Side-chain recognition between a minibinder and a HicB-like antitoxin

The starting design is a 92-residue minibinder that lays several strands and their connecting loops against the HicB-like antitoxin of toxin-antitoxin system domain-containing protein from Eubacteriales. The target sequence may represent a single domain of that protein. All structures and binding outcomes here are computational estimates, and none has been measured.

Target: MSLKEYMELPYSMSIIPDTVEGGFTVIFPELPGCMTCGDTIEEAVEMAMDAKKCWLEDAIEMGKKIPLP

Starting design: MKLEARGRRKNKADVVVDEDRVVFLFYLDDETVRVEVPLEELEEVMRNPGEEVVLRGKDRIIVSLYYDEDDDVVVHVSVKKKFRVFTFREEN

Predicted starting complex, target first:
């Protein structure tokens, strides 16, 4: 399965307000370690989509097993 | 214990095992992220494959450690506007 095909799969996204430092954390619970944060929801989600792409690229190149949603 | 960086970003990280600590240096273009982990904590990660450990630092730094089924230590580093994946393996 290609990067493009993985990016089209419906991986879950959790958006969590950070009440201590402000801003938001975004996590893909099905992709271990794939999490980011930003000052606004829009920024944090934008960063999360980049992180998802990077996570998948690395896993594909290294021949790792990729969880499905 | 002795760890070796591998994969596409092997030249973008250094790892040194001190007496009872592991020190990672991650080179992310304009900045270097230093992460110190007690050796016992890394060994616990390696004894529990599939269990992620998350470390939060200052300035929105998030570091995740994970031991996978291929015997790699996978480290995810999130900083402002960047996310990178680093892979290490224990040398025998």
């Amino acid at each position: 399965m290609s990067l493009k095909e993985y990016m089209e799969l419906p991986y879950s996204m959790s958006i969590i307000p950070d009440t201590v430092e402000g801003g938001f954390t975004v996590i893909f619970p099905e992709l271990p370690g794939c999490m980011t944060c930003g000052d606004t929801i829009e920024e944090a989600v934008e960063m999360a989509m980049d992180a998802k792409k990077c996570w998948l690229e690395d896993a594909i190149e290294m021949g790792k097993k990729i969880p499905l949603p | 214990m002795k760890l070796e960086a591998r994969g596409r970003r092997k030249n973008k990280a250094d790892v040194v095992v001190d007496e009872d600590r592991v020190v990672f240096l991650f080179y992310l273009d304009d900045e270097t992220v230093r992460v110190e982990v007690p050796l016992e904590e890394l060994e616990e990660v390696m004894r529990n494959p599939g269990e992620e450990v998350v470390l939060r630092g200052k300035d929105r730094i998030i570091v995740s450690l994970y031991y996978d089924e291929d015997d790699d230590v996978v480290v995810h580093v999130s900083v402002k506007k960047k996310f990178r994946v680093f892979t290490f393996r224990e040398e025998n």

The binder's His76 and Ser78 hydrogen-bond to the backbone of a target segment running from Pro32 to Met35, while its Val54 and Ile62 rest against Met35. Binder Phe83 lies between this segment and a target helix, and Val85 and Thr87 continue along the helix. On one flank, binder Arg56 and Arg60 reach target Thr25 and Asp39, respectively. On the other, binder Asp68, Asp70 and Asp72 gather around target Lys64.

Each step makes one or more substitutions in the incumbent, the best design so far, and is compared with it. A variant is carried forward only if it ranks higher.

Step 1. The substitution p.Asp71Gly leaves the ranking essentially unchanged. Although it sits on a strand among aspartates that engage the target, binder Asp71 has no lasting contact of its own, and neither does glycine. Its charge appears dispensable, and the starting design remains the incumbent.

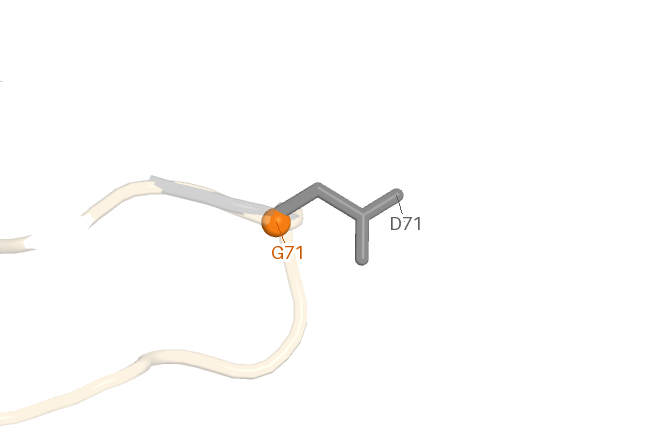
Close-up of p.Asp71Gly, with the old side chain in gray and the new in orange; target residues, blue in these views, are too distant to be drawn here. Throughout, dashed lines are the polar contacts of just the one model drawn; the text follows the consensus of the predictions, so the two can differ.

Step 2. Together, p.Arg56Lys and p.Asp72Asn are predicted to diminish binding sharply. At strand position 56, lysine trades arginine's hydrogen bond to target Thr25 for a salt bridge with target Asp18. Neutral Asn72 loses the salt bridge to target Lys64, and binder Asp68 and Asp70 lose theirs too. The dispersal of this acidic cluster is a plausible cause, though the pair does not separate the two effects.

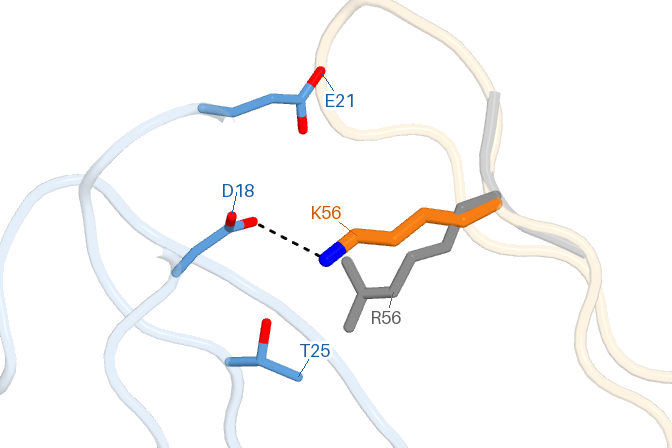
Close-up of p.Arg56Lys with target Asp18, Glu21 and Thr25.

Step 3. With p.Ile61Thr, the design ranks about level with the incumbent. Neither side chain at this strand position holds on to the target, so the added polarity has little to disturb. A salt bridge appears elsewhere, between binder Arg9 and target Asp58, without evident benefit.

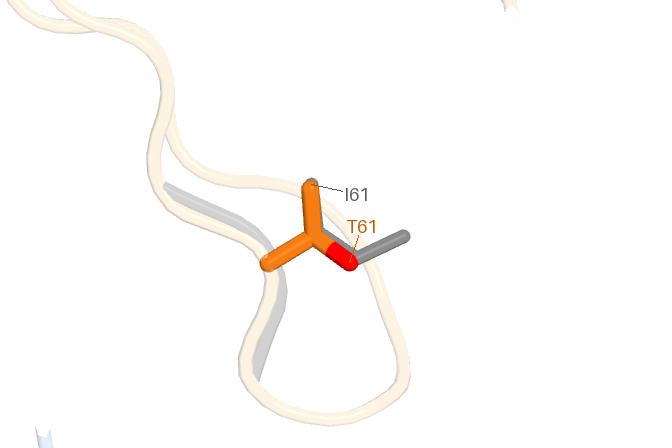
Close-up of p.Ile61Thr, with no target residue near enough to be drawn.

Step 4. The variant p.Asp72Gly ranks far lower. Removing the carboxylate from this strand again separates target Lys64 from binder Asp68 and Asp70 as well as from position 72. Binder Asp71 now touches the lysine and Thr87 hydrogen-bonds to it, but these do not compensate. Since the substitution stands alone, it suggests that Asp72 holds the cluster together, although glycine may also loosen the strand.

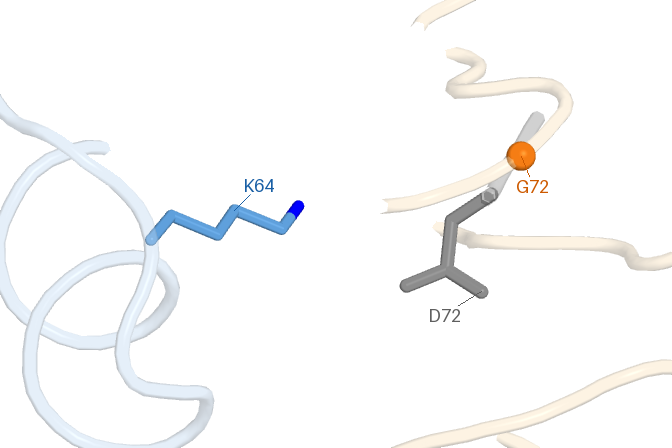
Close-up of p.Asp72Gly with target Lys64.

Step 5. Introducing p.Phe83Asp is predicted to diminish binding greatly. From its strand, the phenylalanine ring nestles against target Gly33, Cys34, Ala51, Cys54 and Trp55. The aspartate variant cannot be placed reliably on the target, so its contacts are unknown. A small, charged group is probably a poor match for this largely nonpolar pocket.

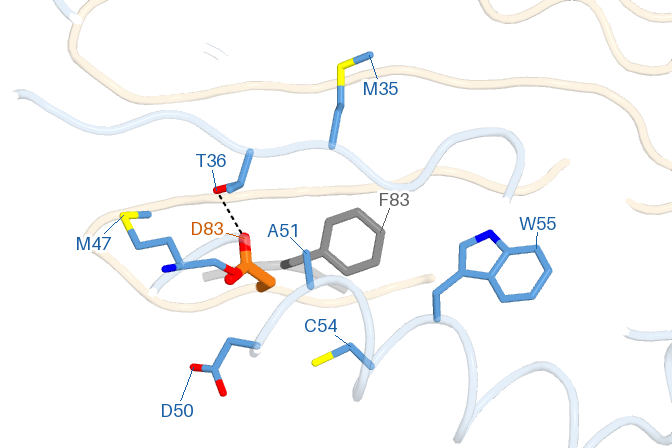
Close-up of p.Phe83Asp with target Met35, Thr36, Met47, Asp50, Ala51, Cys54 and Trp55.

Step 6. The substitution p.Phe83Pro ranks lower than the incumbent. Of the pocket residues, proline reaches only target Ala51. Binder His76 and Ser78 give up their bonds to the target backbone, while Ser78 and the backbone of Lys81 bond to target Thr36. Proline is nonpolar but seems too small to fill the space, and it may distort the strand.

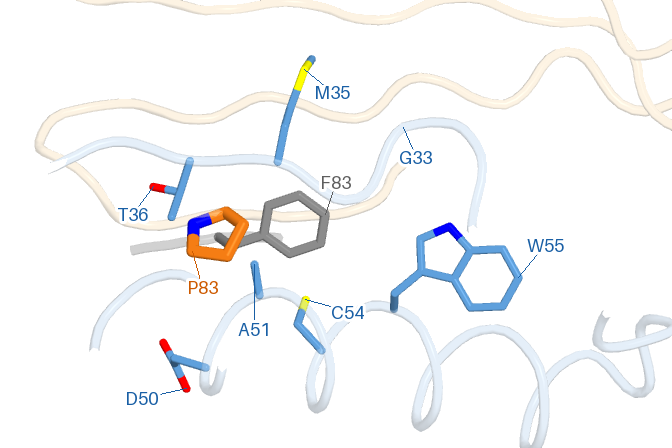
Close-up of p.Phe83Pro with target Gly33, Met35, Thr36, Asp50, Ala51, Cys54 and Trp55.

Step 7. Predicted binding diminishes with p.Asp70Asn. The loop aspartate forms a salt bridge with target Lys64, whereas the similarly sized amide bonds to the backbone of target Gly63. Binder Asp68 and Asp72 also release the lysine, which hydrogen-bonds to binder Thr87 instead. The acidic residues thus appear to act cooperatively.

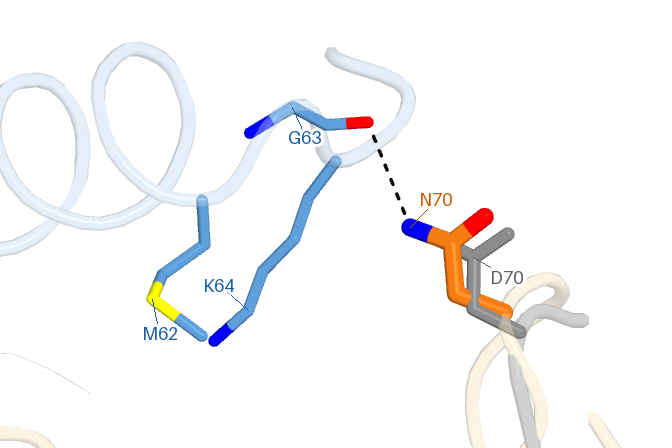
Close-up of p.Asp70Asn with target Met62, Gly63 and Lys64.

Step 8. Combining p.Arg56Thr with p.Asp72Leu gives a design that ranks much lower. The short threonine loses the bond to target Thr25, and leucine offers target Lys64 no charge. Binder Asp71 picks up a salt bridge to that lysine, but Asp70 loses its own, and His76 lets go of the backbone of target Pro32. The result agrees with step 4, without revealing what the change at position 56 costs.

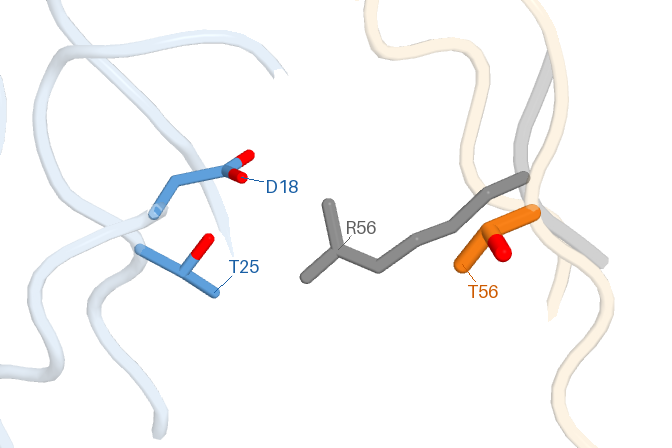
Close-up of p.Arg56Thr with target Asp18 and Thr25.

Step 9. The substitution p.Arg9Gly makes no appreciable difference to predicted binding. This loop arginine only grazes target Cys54, so little is lost when glycine makes no contact. Binder Arg6 also ceases to sit near the like charge of target Lys64, with no visible reward.

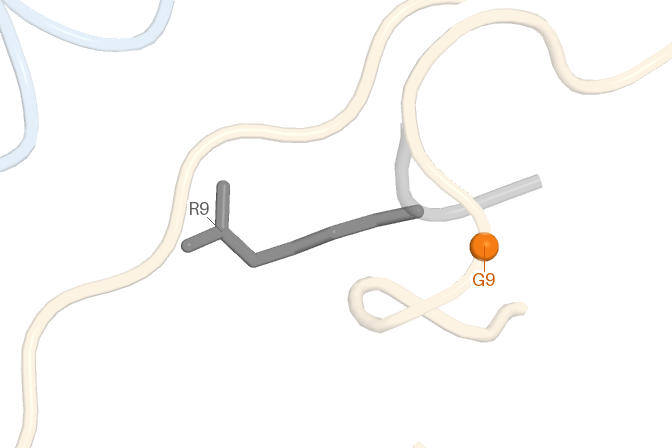
Close-up of p.Arg9Gly, with the old binder laid onto the new pose and no target residue near enough to be drawn.

Step 10. The charge reversal p.Lys81Glu ranks much the same as the incumbent. The loop lysine leans on Met47 in the target helix, which glutamate merely brushes, and binder Arg60 gains a bond to the backbone of target Glu21. Neither the positive charge at position 81 nor its contact with the methionine seems to matter much.

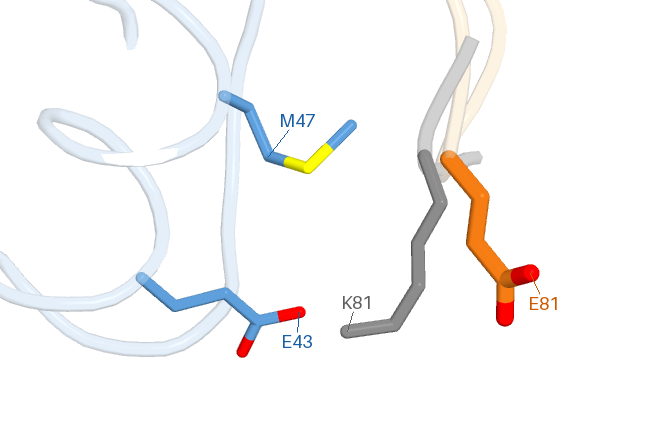
Close-up of p.Lys81Glu with target Glu43 and Met47.

Step 11. A large fall in rank follows p.Phe83Gln. Glutamine touches target Asp50, Ala51 and Cys54, but misses Gly33, Cys34 and Trp55. Binder His76 and Ser78 lose their hydrogen bonds to the target as well. A flexible, polar side chain apparently cannot replace the broad ring, which may also steady the neighboring strand.

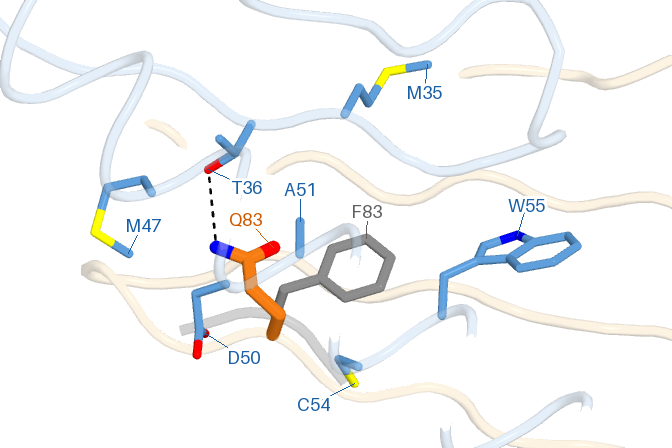
Close-up of p.Phe83Gln with target Met35, Thr36, Met47, Asp50, Ala51, Cys54 and Trp55.

Step 12. The substitution p.Lys81Gly is predicted to boost binding. Contact with target Met47 gives way to a hydrogen bond from the binder's loop backbone to target Thr36. Binder Ser78 switches from the Met35 backbone to Thr36, Ile62 settles against Thr36, and Arg56 adds a salt bridge with target Asp18, although His76 loses its bond to target Trp55. Since glutamate brings no gain here, glycine's small size or backbone freedom probably allows the closer fit. This variant becomes the incumbent.

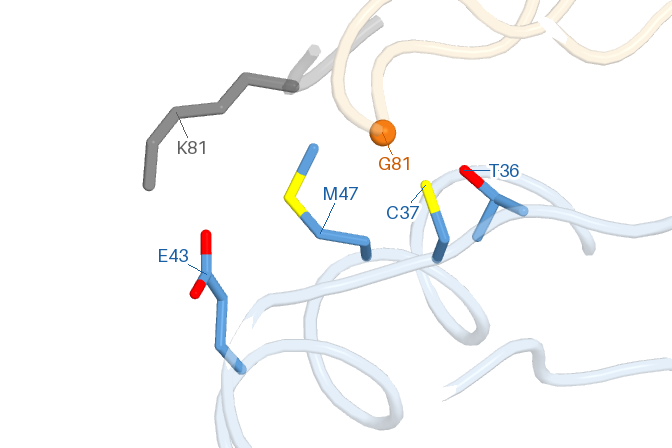
Close-up of p.Lys81Gly with target Thr36, Cys37, Glu43 and Met47.

Step 13. The pair p.Arg56Tyr and p.Asp72Met ranks lower than the new incumbent. Tyrosine keeps neither the salt bridge to target Asp18 nor the bond to target Thr25. Methionine abandons target Lys64 and only skims target Met62. Each substitution removes a charge from beside its complement, so either could contribute to the loss.

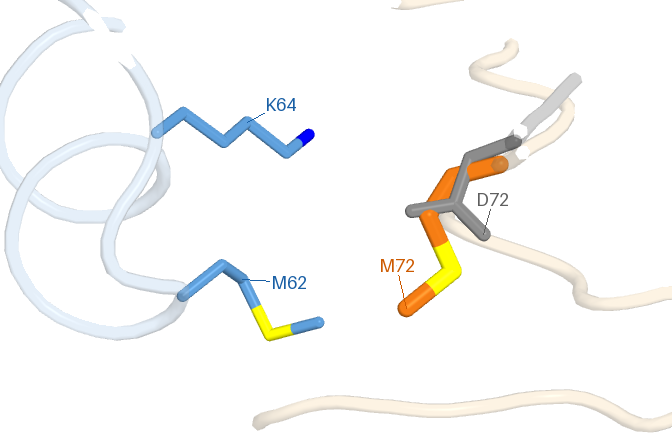
Close-up of p.Asp72Met with target Met62 and Lys64.

Step 14. Predicted binding holds steady with p.Arg8Pro. The loop arginine lies along target Glu61 and forms a salt bridge with it, while proline rests against target Met62. Binder Arg9 meanwhile pairs with target Asp58. These new contacts may offset the lost one, or the original bridge may contribute little. Arg8 is retained.

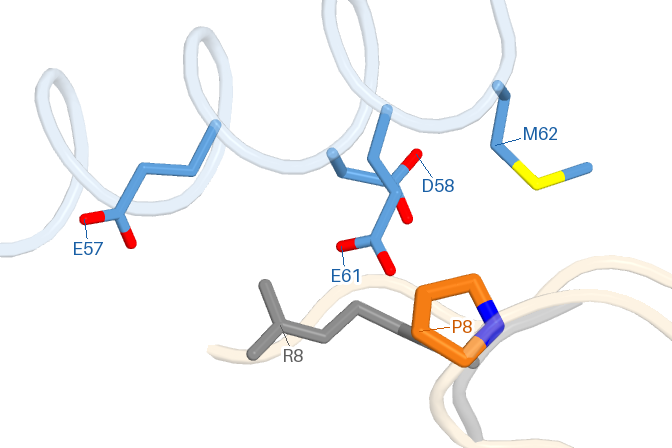
Close-up of p.Arg8Pro with target Glu57, Asp58, Glu61 and Met62.

Step 15. The variant p.Glu52Ile ranks higher. In this binder loop, glutamate hydrogen-bonds to the backbone of target Gly33, whereas isoleucine makes nonpolar contact with target Pro32 and Gly33. A proline ring and a glycine offer no complementary charge, so covering them with hydrocarbon is plausibly better than holding a carboxylate there. Ile52 joins Gly81 in the incumbent.

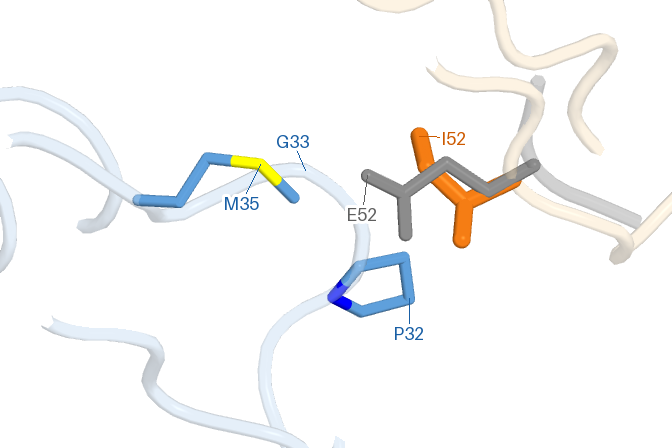
Close-up of p.Glu52Ile with target Pro32, Gly33 and Met35.

Step 16. Made together on adjacent strands, p.Ser64Thr and p.His76Asn are predicted to boost binding. Binder Ser64 scarcely reaches target Gly33, but threonine bonds to its backbone and fits against both Gly33 and Met35. Asn76 also bonds to the Gly33 backbone, replacing histidine's bond to Pro32, whose backbone binder Tyr66 now engages. Compact polar side chains seem to suit this exposed stretch of main chain. Neither substitution can be credited alone, and both are carried forward.

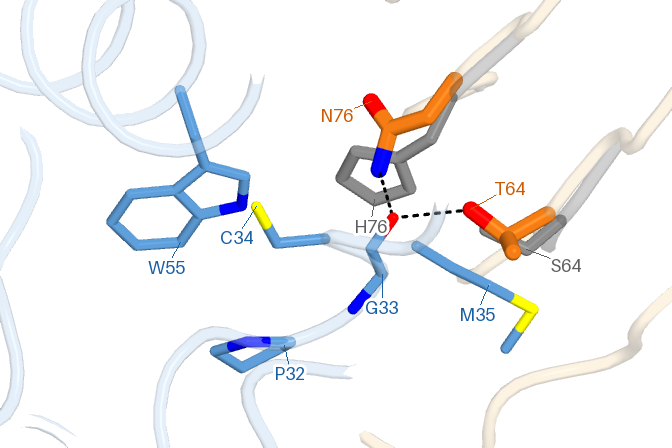
Close-up of p.His76Asn and p.Ser64Thr with target Pro32, Gly33, Cys34, Met35 and Trp55.

Step 17. With p.Asp70Glu and p.Phe83Val, the design ranks lower. Binder Asp70 is by now only in marginal contact with target Lys64, and the longer glutamate lies against that lysine. Valine touches only target Ala51 in the pocket, and binder Asn76 loses its bond to target Gly33. An underfilled pocket, as with proline, is the likelier explanation, though the two changes are not isolated.

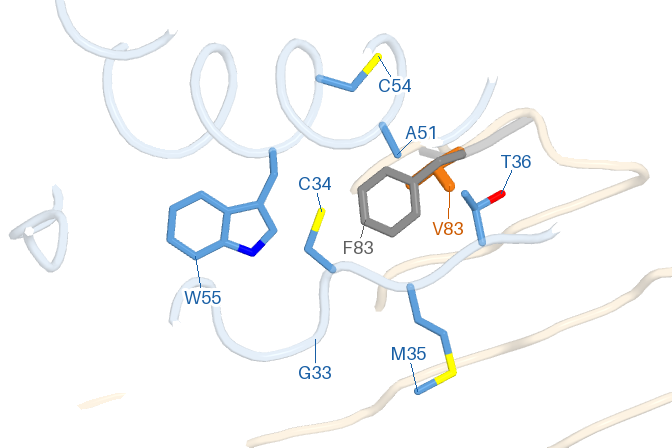
Close-up of p.Phe83Val with target Gly33, Cys34, Met35, Thr36, Ala51, Cys54 and Trp55.

Step 18. The substitutions p.Arg60Tyr and p.Ser78Gln are predicted to diminish binding severely. Loop residue Tyr60 covers target Cys37, Gly38 and Asp39, but it replaces arginine's salt bridge to Asp39 with a hydrogen bond and loses the bonds to target Glu21 and Gly22. On the strand, Gln78 still touches target Thr36 but no longer bonds to it, and neither does binder Gly81. The lost charge, the extra bulk beside Thr36, or both may be responsible.

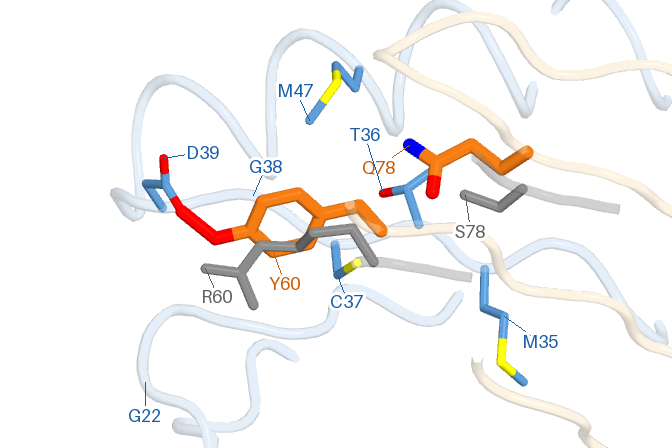
Close-up of p.Arg60Tyr and p.Ser78Gln with target Gly22, Met35, Thr36, Cys37, Gly38, Asp39 and Met47.

The best design overall is the incumbent from step 16, carrying p.Glu52Ile, p.Ser64Thr, p.His76Asn and p.Lys81Gly. It ranks far higher than the starting design, and its interface is predicted with confidence.

Final design: MKLEARGRRKNKADVVVDEDRVVFLFYLDDETVRVEVPLEELEEVMRNPGEIVVLRGKDRIIVTLYYDEDDDVVVNVSVKGKFRVFTFREEN

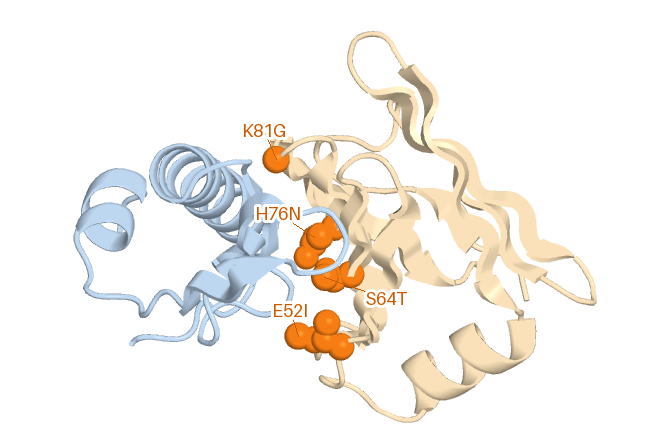
The whole final complex, with the target in pale blue, the binder in pale orange and the side chains that differ from the start as orange spheres.

Against this target, the predictions favor phenylalanine at binder position 83, filling the pocket by target Ala51, Cys54 and Trp55, and aspartate at position 72, facing target Lys64 with acidic neighbors in support. Along the target segment from Pro32 to Thr36, they favor nonpolar Ile52, the compact hydrogen-bonding pair Thr64 and Asn76, and glycine at position 81. Binder Arg56, Arg60 and Ser78 also appear worth keeping, for target Asp18, Asp39 and Thr36 respectively, although each is tested only in combination. Binder positions 8, 9, 61 and 71 tolerate the changes tried. The predictions argue against small or polar residues in the pocket, against neutralizing the acidic cluster, and, more tentatively, against added bulk beside target Thr36.